# Side-chain replacements in an antibody Fv against a bacterial cupin

The starting design was an antibody Fv that sat across several strands and an adjoining loop of its target, a bacterial Cupin 2 conserved barrel domain-containing protein. All structures and binding outcomes here were predicted by computation, and none was measured experimentally.

Target sequence: MNVYQDIPAALADELIQTLAGAGGVRIERIVSRGHSSPPGFWYEQAEHEWVLLLKGEACLRFERGDRMLLLIEGDHVTIPAGERHRVEWTRNDGTDTIWLAVFYAQATADK

Starting design: VH: QVQLVQSGAEVKKPGASVKVSCKAFGYNIRIYNMHWVRQAPGQGLEWVGWIGPVFNKTNYAQKFQGRVTMTRDTSISTAYMELSRLRSDDTAVYYCARLKILYDTDDIWGQGTMVTVSS VL: DIQMTQSPSSVSASVGDRVTIACRASESIDDALNWYQQRPGKAPQLLIYAADNLESGVPSRFSGSGSGTDFTLTINSLQPEDFATYYCQQDYKVPFTFGGGTKLEIK

Here is the predicted structure of the unmutated complex.
Amino acid sequence: MNVYQDIPAALADELIQTLAGAGGVRIERIVSRGHSSPPGFWYEQAEHEWVLLLKGEACLRFERGDRMLLLIEGDHVTIPAGERHRVEWTRNDGTDTIWLAVFYAQATADK
Amino acid sequence: QVQLVQSGAEVKKPGASVKVSCKAFGYNIRIYNMHWVRQAPGQGLEWVGWIGPVFNKTNYAQKFQGRVTMTRDTSISTAYMELSRLRSDDTAVYYCARLKILYDTDDIWGQGTMVTVSS
Amino acid sequence: DIQMTQSPSSVSASVGDRVTIACRASESIDDALNWYQQRPGKAPQLLIYAADNLESGVPSRFSGSGSGTDFTLTINSLQPEDFATYYCQQDYKVPFTFGGGTKLEIK
């Protein structure tokens, strides 16, 4: 399987595909093509999320402190469980933005 | 190694403007908010605002709204803060800073730029 | 705006002492509270982020606690290099605001 391949020519919404998962871990490929979070929408997840940008360009916005982070190819970030965030922008010039996301559960004895 | 290096001290008269530069080394300034924080002599820290990574979005503290302009030139890795209509209570050290967003990003501060406003 | 009230404004202490500095927010900021150390003539340096997380390279004698509106910075077994001014700062929402500072002086 190649994460850069098998992407449809037409993409009305983000393409989200589970690549692997076991033991409370889920690995997804996410493909954006100019998609962004709808106005007023914030992700708030029970899982930790480590995300790597494999191709393209994206901006994340965090509700806490109104902070923004631009990701380019090779950049990665960990979004802690419960951290409210949104996709502010993804590259909108016909270039695919390809994310690799790893979701993992909050440990019950966290620490 | 990541660092922020600011322009040198400035002496200005009331009513003038000052433009402080902040050059980044070891990272692309396009990626993070750049914050500006000031400190009057013998006083505490005061947040001025930030310039964001996309479309040069800015957010200024209300007391500076209308007098401050933050810009950047990514081709030379430099951020700028311009403060107009200076008055004596604008005398302060002005810092640029890349502030921590999440636990896997670093807090980085410039060395500070002293701006003195006196007649 | 969220006001940050810091106490005490100054502390005299000896090497080896334990010092506690308090910070109160005017409204709940969850855990969005940072502690900075500033030595004379230097930029502030982050010690503690998100209330209780030690920044990389900061000695373990520093610790933070609290959530909501009430927060503390504790320094165990003071060292000569710890005599400085300490600021709390909220990053819950803009404008970011700082406490008034606590100057820690050698007795």

Residues are numbered sequentially along each chain, not by an antibody scheme, and those marked heavy or light belong to the binder.

Heavy CDR-H1 lay against target Glu57, Leu69 and Leu70, while CDR-H2 covered target Met68 and reached Trp89. CDR-H3 rested on a hydrophobic patch formed by target Phe62, Leu69 and Val77, with hydrogen bonds to target Arg67 and Thr78. The light chain met the target loop at Arg64 and Gly65, and light Asp91 formed a salt bridge with target Arg67.

Each variant was built on, and compared with, the best design so far, called the reference.

## Variant 1: heavy Asn33→Asp and Leu99→Ala

Heavy Asn33 in CDR-H1 only grazed target Asp66, Arg67 and Met68, and heavy Leu99 in CDR-H3 had no stable contact. Replacing both improved predicted binding, and this variant became the reference.

Heavy Asp33 formed a salt bridge with target Arg67, which also gained hydrogen bonds from heavy His35 and the heavy Ala99 backbone. The carboxylate probably complemented the arginine while alanine made room, although their contributions were not separated.

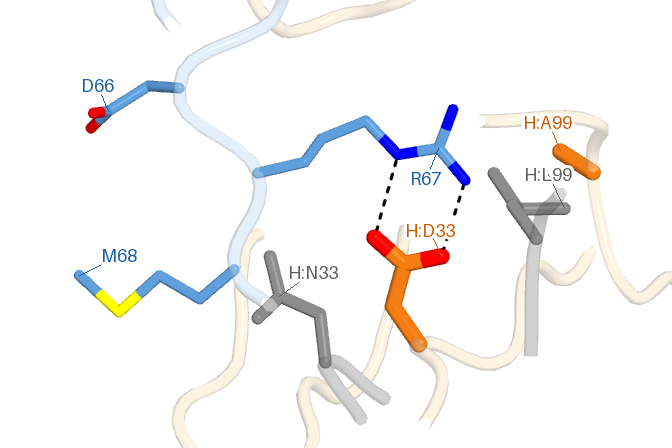
Heavy Asn33→Asp and Leu99→Ala, with old side chains gray, new ones orange, and target Asp66, Arg67 and Met68 blue. Throughout, dashed lines are the polar contacts of just the one model drawn; only those that persist from model to model count as bonds in the text.

## Variant 2: heavy Lys100→His and Asp104→Gly

In CDR-H3, the heavy Lys100 backbone hydrogen-bonded to target Arg67, and heavy Asp104 to target Thr78. The pair of replacements was predicted to weaken binding.

Histidine kept the backbone bond, but glycine gave up the bonds to target Thr78, and heavy Ile31 lost its backbone bond with target Leu70. Removing the aspartate may have loosened the loop.

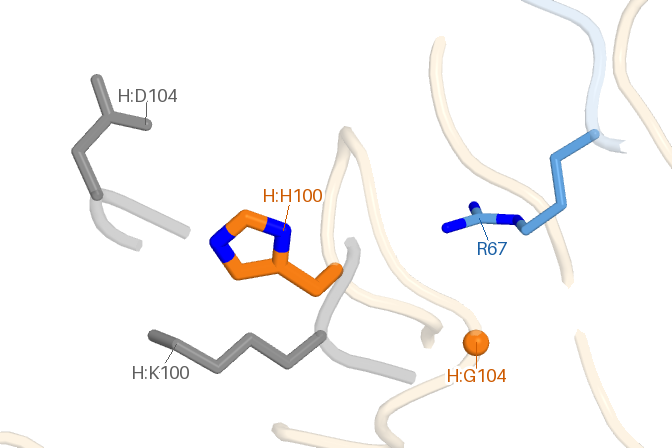
Heavy Lys100→His and Asp104→Gly near target Arg67, with the old binder overlaid on the new pose.

## Variant 3: heavy Met34→Leu

Heavy Met34 in CDR-H1 made no lasting contact with the target. Leucine was predicted to be helpful and was carried forward.

It made no lasting contact either, and heavy Pro53 lost its packing against target Leu69 and Leu70. The contacts did not explain the gain, though a better fit within the antibody was possible.

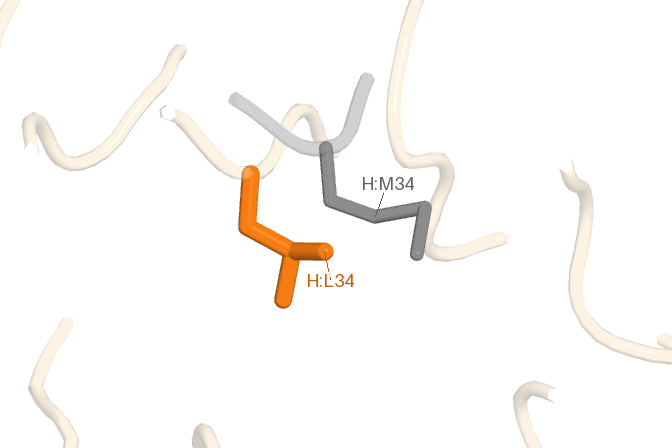
Heavy Met34→Leu, with no target residue near enough to show.

## Variant 4: heavy Phe55→Val and light Lys93→Thr

Heavy Phe55 in CDR-H2 rested against target Trp89, and light Lys93 in CDR-L3 brushed target Gly65. Predicted binding was essentially unchanged, so the reference stayed.

Threonine still brushed the glycine, while valine fell short of the tryptophan. The aromatic contact seemed dispensable, although relief of a like-charge approach between heavy Lys57 and target Arg61 could have offset its loss.

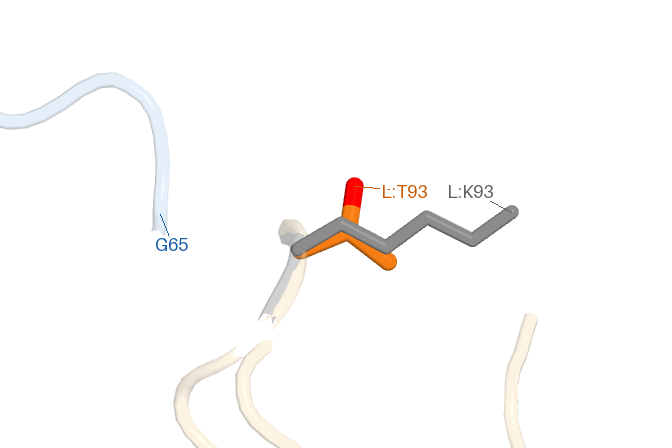
Light Lys93→Thr beside target Gly65.

## Variant 5: heavy Leu102→Trp

Heavy Leu102 in CDR-H3 nestled against target Phe62 and Val77. Tryptophan sharply reduced predicted binding.

The indole touched target Phe62, Pro80 and Glu83 but not Val77, and neighbouring heavy Ile101 lost its packing with target Phe62 and Leu69. The ring was probably too bulky for both residues to settle on the hydrophobic patch.

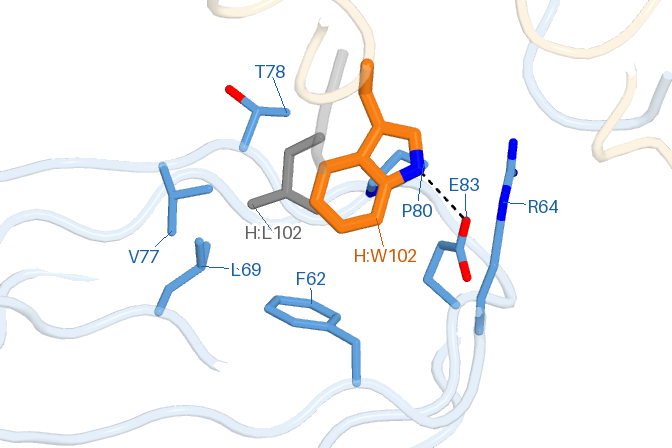
Heavy Leu102→Trp among target Phe62, Leu69, Val77, Pro80 and Glu83.

## Variant 6: heavy Tyr32→Arg and Asp104→Gly

Heavy Tyr32 in CDR-H1 lay on target Leu69, while heavy Asp104 touched target Val77 and hydrogen-bonded to Thr78. Together the replacements were predicted to be very harmful.

Heavy Arg32 put a positive charge near target Arg67, and glycine held no steady contact. Light Asp91 also lost its links to target Arg64 and Gly65. Repulsion plausibly compounded the loss of packing and hydrogen bonds.

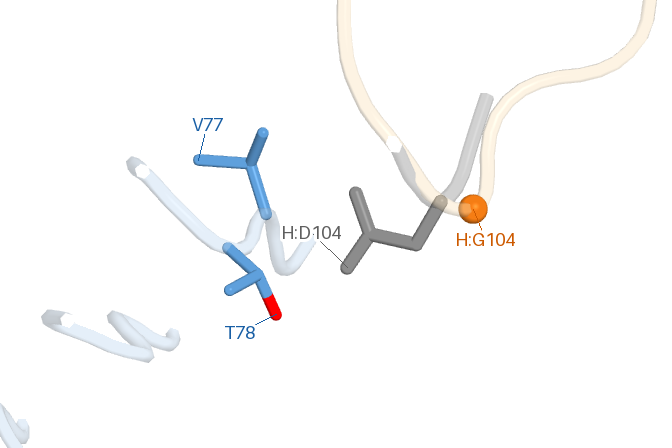
Heavy Asp104→Gly beside target Val77 and Thr78.

## Variant 7: heavy Ala99→Phe and Ile101→Phe

The heavy Ala99 backbone bonded to target Arg67, and heavy Ile101, also in CDR-H3, packed against target Phe62, Arg67 and Leu69. With phenylalanine at both positions, predicted binding was reduced.

Those contacts survived and heavy Phe101 added target Met68, but heavy Leu102 shifted from target Val77 toward Pro80 and Glu83. The added bulk may have displaced the leucine.

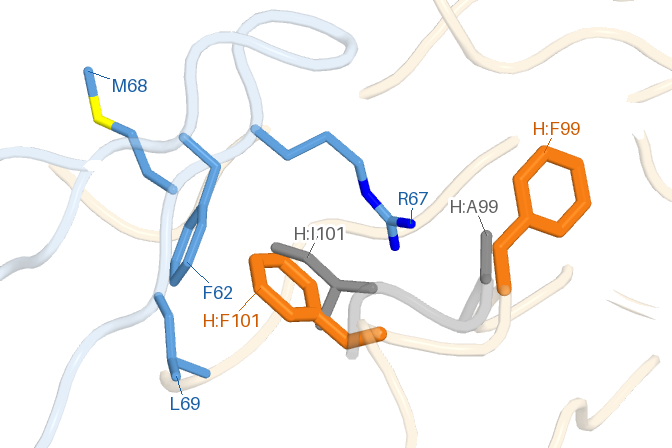
Heavy Ala99→Phe and Ile101→Phe with target Phe62, Arg67, Met68 and Leu69.

## Variant 8: heavy Val54→Ala

Heavy Val54 in CDR-H2 touched target Leu70 and Trp89. Shortening it to alanine was predicted to be harmless, but brought no gain and was not kept.

Alanine had no stable contact, while heavy Pro53 picked up target Leu69. The valine's packing apparently mattered little or was readily compensated.

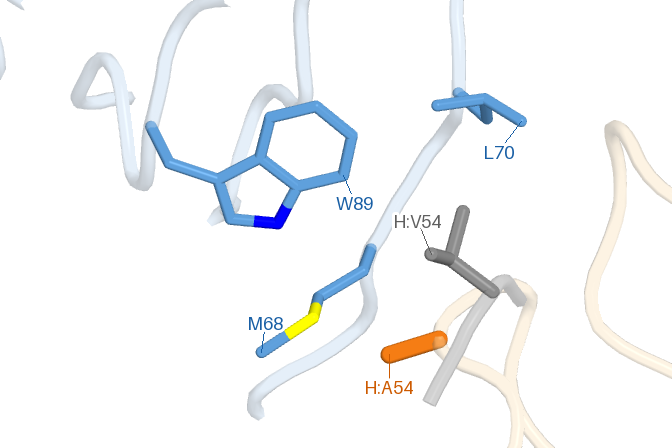
Heavy Val54→Ala near target Met68, Leu70 and Trp89.

## Variant 9: heavy Ile101→Phe and light Phe96→Tyr

Heavy Ile101 sat on target Phe62, Arg67 and Leu69, and light Phe96 in CDR-L3 on target Gly65 and Arg67. This combination was predicted to weaken binding greatly.

Heavy Phe101 kept the same partners, while light Tyr96 hydrogen-bonded to the target Gly65 backbone and left Arg67. Farther away, heavy Arg30 switched from target Glu57 to Asp75, and heavy Ile31 lost its backbone bond with target Leu70. The larger side chains may have shifted how the Fv sat.

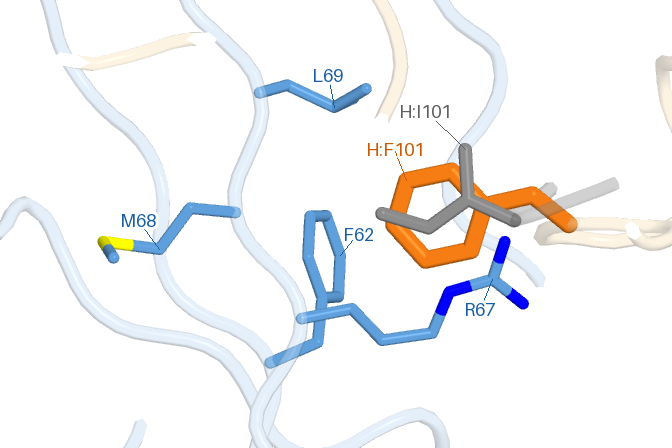
Heavy Ile101→Phe against target Phe62, Arg67, Met68 and Leu69.

## Variant 10: heavy Leu102→Ile and light Tyr49→Met

Heavy Leu102 contacted target Phe62 and Val77, whereas light Tyr49 in the framework had no steady target partner. Predicted binding fell steeply when both were replaced.

Isoleucine retained the leucine's partners and added target Pro80, and methionine skimmed target Arg64. These contacts did not account for the loss. Isoleucine's different branching or weaker framework support for CDR-H3 might have contributed.

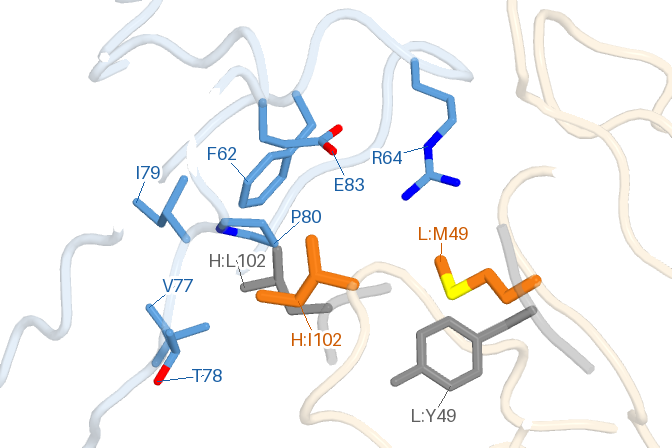
Heavy Leu102→Ile and light Tyr49→Met with target Phe62, Arg64, Val77 and Pro80.

## Variant 11: heavy Ile31→Lys and His35→Gln

In CDR-H1, heavy Ile31 shared a backbone hydrogen bond with target Leu70 and touched Ile72, while heavy His35 hydrogen-bonded to target Arg67. The replacements were predicted to strengthen binding, and both entered the reference.

Heavy Lys31 preserved the isoleucine's contacts, packed along target Leu70 and formed a salt bridge with target Asp75. Heavy Gln35 only grazed target Arg67. Lysine's long aliphatic stem and charged tip seemed suited to a hydrophobic surface bordered by an acid, but neither replacement was tested alone.

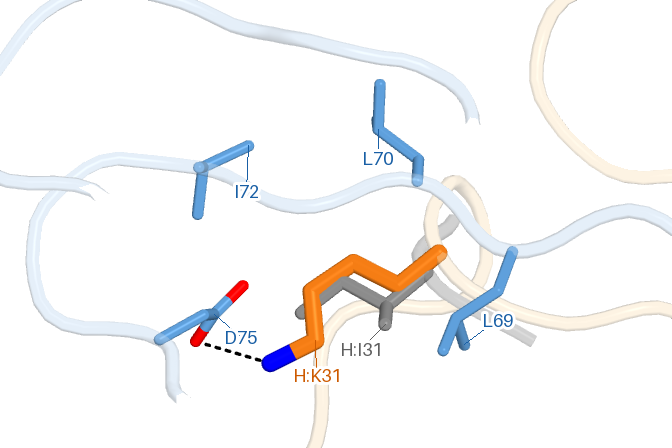
Heavy Ile31→Lys beside target Leu69, Leu70, Ile72 and Asp75.

## Variant 12: heavy Arg30→Tyr and Tyr103→Lys

Heavy Arg30 in CDR-H1 formed a salt bridge with target Glu57 and leaned on Leu70. Heavy Tyr103 in CDR-H3 packed against and hydrogen-bonded to target Thr78. Changing both reduced predicted binding.

Heavy Tyr30 kept only the packing, heavy Lys103 found no stable partner, and light Asp91 lost its salt bridge with target Arg64. Any of these lost polar interactions could have mattered.

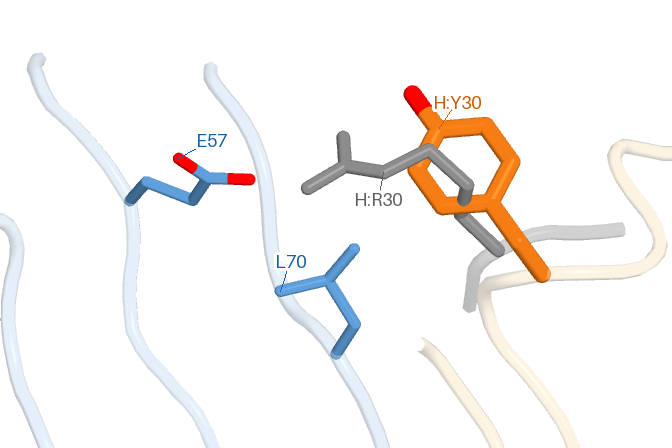
Heavy Arg30→Tyr near target Glu57 and Leu70.

## Variant 13: heavy Leu102→Thr

In the reference, heavy Leu102 still lay against target Phe62 and Val77. Threonine was predicted to be harmful.

It touched the same residues, although heavy Tyr103 lost its hydrogen bond to target Thr78. A shorter, polar side chain probably covered the hydrophobic patch less effectively.

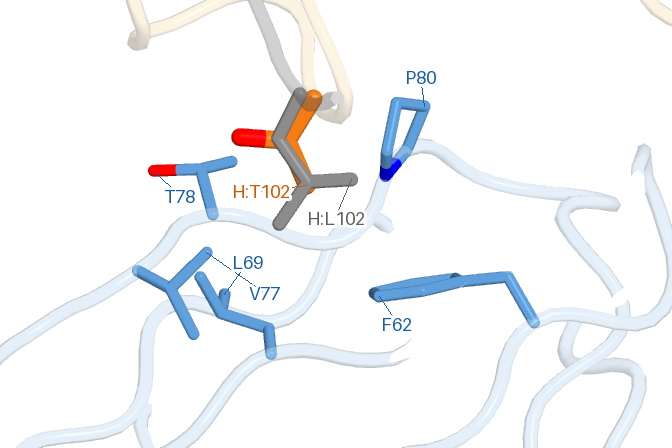
Heavy Leu102→Thr among target Phe62, Leu69, Val77, Thr78 and Pro80.

## Variant 14: heavy Arg30→Tyr and Ile101→Val

Heavy Arg30 paired with target Glu57 and touched Leu70, and heavy Ile101 covered target Phe62, Arg67 and Leu69. Binding was predicted to weaken with these replacements.

Valine retained the isoleucine's partners, but tyrosine kept only target Leu70, and light Asp91 again lost its bridge to target Arg64. The missing charge pairs, as in variant 12, were a plausible cause, though looser packing by valine could not be excluded.

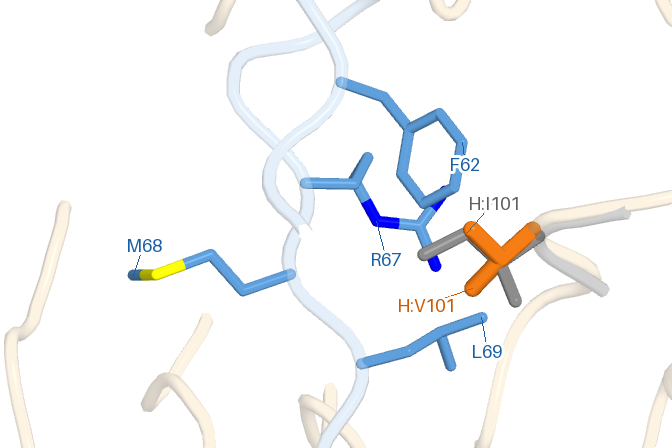
Heavy Ile101→Val with target Phe62, Arg67, Met68 and Leu69.

## Variant 15: heavy Ile101→Tyr and Leu102→Thr

Between them, heavy Ile101 and Leu102 covered target Phe62, Arg67, Leu69 and Val77. Predicted binding was reduced by the more polar pair.

Tyrosine added a hydrogen bond to the target Met68 backbone. Threonine bonded to the target Thr78 backbone but left Phe62 and Val77. The new bonds apparently did not repay the lost hydrophobic packing. Since threonine alone was already unfavorable, tyrosine's effect remained unclear.

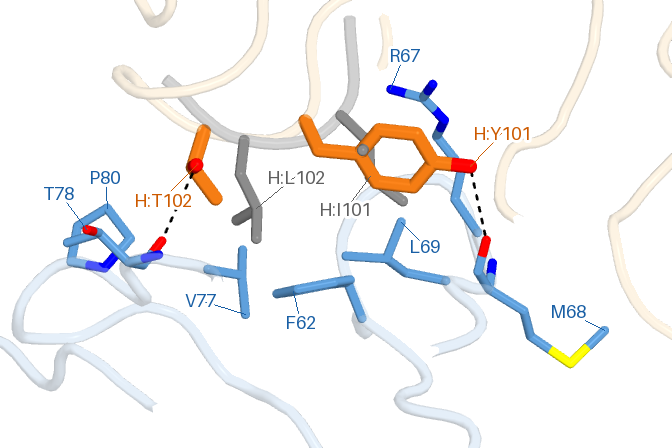
Heavy Ile101→Tyr and Leu102→Thr with target Phe62, Met68, Val77 and Thr78.

## Variant 16: heavy Arg30→Ile and Ala99→Asp

Heavy Arg30 engaged target Glu57 and Leu70, and the heavy Ala99 backbone bonded to target Arg67. This variant was predicted to bind far more weakly.

Isoleucine lost the salt bridge and scarcely reached target Leu70. Heavy Asp99 and light Asp91 gained salt bridges with target Arg67, but heavy Asp33 and Lys100 lost their bonds to it. The extra acid may have competed for an arginine that was already well held.

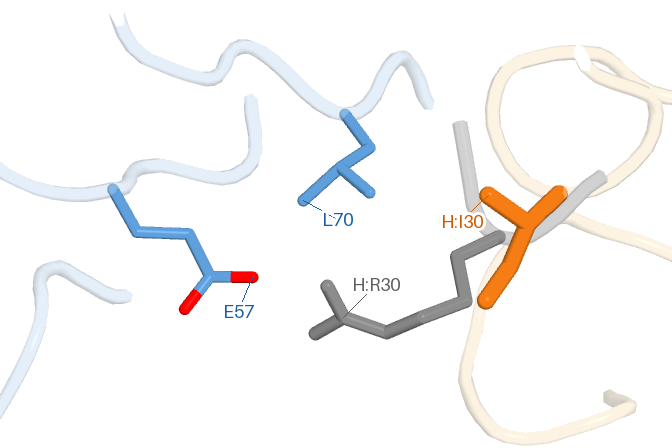
Heavy Arg30→Ile near target Glu57 and Leu70.

## Variant 17: heavy Phe55→Ser and light Ala32→Leu

Heavy Phe55 touched target Trp89, and light Ala32 in CDR-L1 sat against target Arg64. Replacing them greatly reduced predicted binding.

Serine made no steady contact, while leucine stayed on target Arg64. Heavy Lys57 lost a salt bridge with target Asp66, and heavy Ala99 its bond to target Arg67. Because variant 4 tolerated losing the tryptophan contact, crowding by leucine seemed the likelier cause, though it was not isolated.

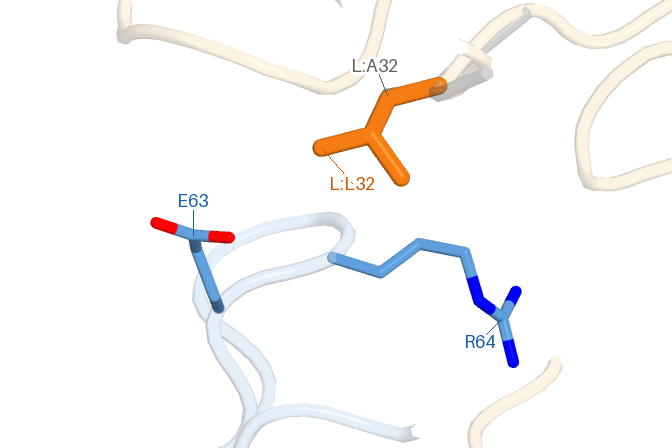
Light Ala32→Leu near target Glu63 and Arg64, with the old binder overlaid on the new pose.

## Variant 18: heavy Phe55→Leu and Lys100→Tyr

Heavy Phe55 rested on target Trp89, and heavy Lys100 held target Arg67 through its backbone. The replacements were predicted to be strongly harmful.

Leucine lost the tryptophan contact, while tyrosine kept the backbone bond. Heavy Lys31 came away from target Leu70 and Ile72. Variant 2 had broken the same CDR-H1 backbone bond, suggesting that a ring at heavy position 100 might disturb that loop.

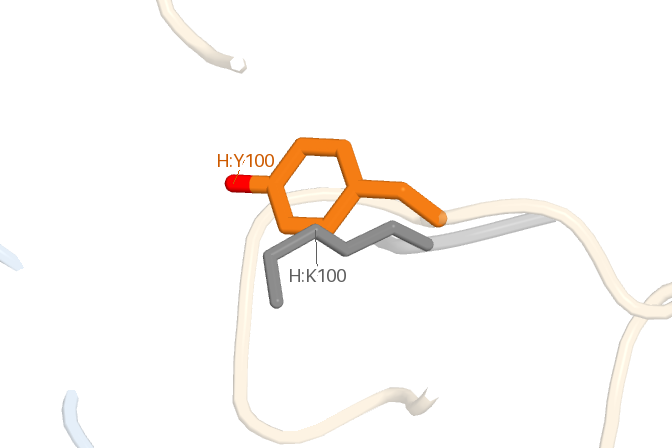
Heavy Lys100→Tyr, with no target residue near enough to show.

## The final design and what the target favors

Variant 11 was the best design overall, with predicted binding greatly improved over the start. It carried heavy Ile31→Lys, Asn33→Asp, Met34→Leu, His35→Gln and Leu99→Ala.

Final design: VH: QVQLVQSGAEVKKPGASVKVSCKAFGYNIRKYDLQWVRQAPGQGLEWVGWIGPVFNKTNYAQKFQGRVTMTRDTSISTAYMELSRLRSDDTAVYYCARAKILYDTDDIWGQGTMVTVSS VL: DIQMTQSPSSVSASVGDRVTIACRASESIDDALNWYQQRPGKAPQLLIYAADNLESGVPSRFSGSGSGTDFTLTINSLQPEDFATYYCQQDYKVPFTFGGGTKLEIK

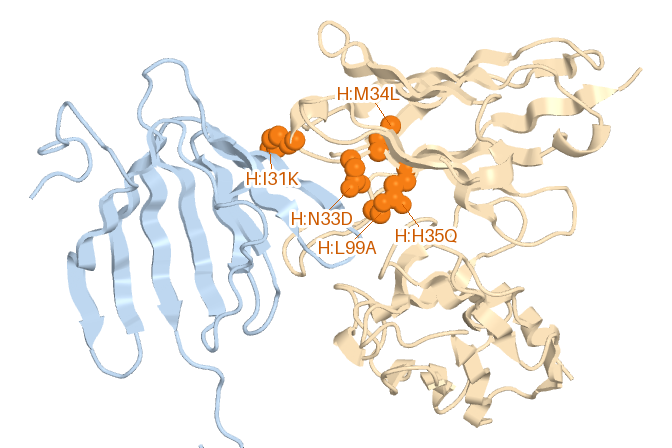
The final complex, with the target pale blue, the binder pale orange and side chains that differ from the start as orange spheres.

The predictions favored a binder that held target Arg67 with an acid at heavy position 33 and backbone hydrogen bonds from a small heavy Ala99 and from heavy Lys100. They also favored long, positive side chains at heavy positions 30 and 31, reaching across target Leu70 to Glu57 and Asp75. Heavy Tyr103 and Asp104 secured target Thr78, while light Ala32, Asp91 and Phe96 fitted the target's Arg64 and Gly65 loop. These preferences were inferred from paired replacements and modelled contacts.

Single replacements gave firmer support to leucine at heavy position 34, which had no steady target contact, and at heavy position 102. There, beside heavy Ile101, a medium-sized aliphatic side chain best suited the hydrophobic patch around target Phe62. Heavy positions 54 and 55 appeared more forgiving, accepting alanine and valine respectively.

The predictions disfavored bulky or polar residues at heavy position 102. They also went against designs with rings at heavy positions 99 to 101, glycine at heavy position 104, more bulk against the target loop, or a positive charge or competing acid beside target Arg67. New contacts were generally not worth disturbing the salt bridges, backbone bonds and close hydrophobic packing that carried this interface.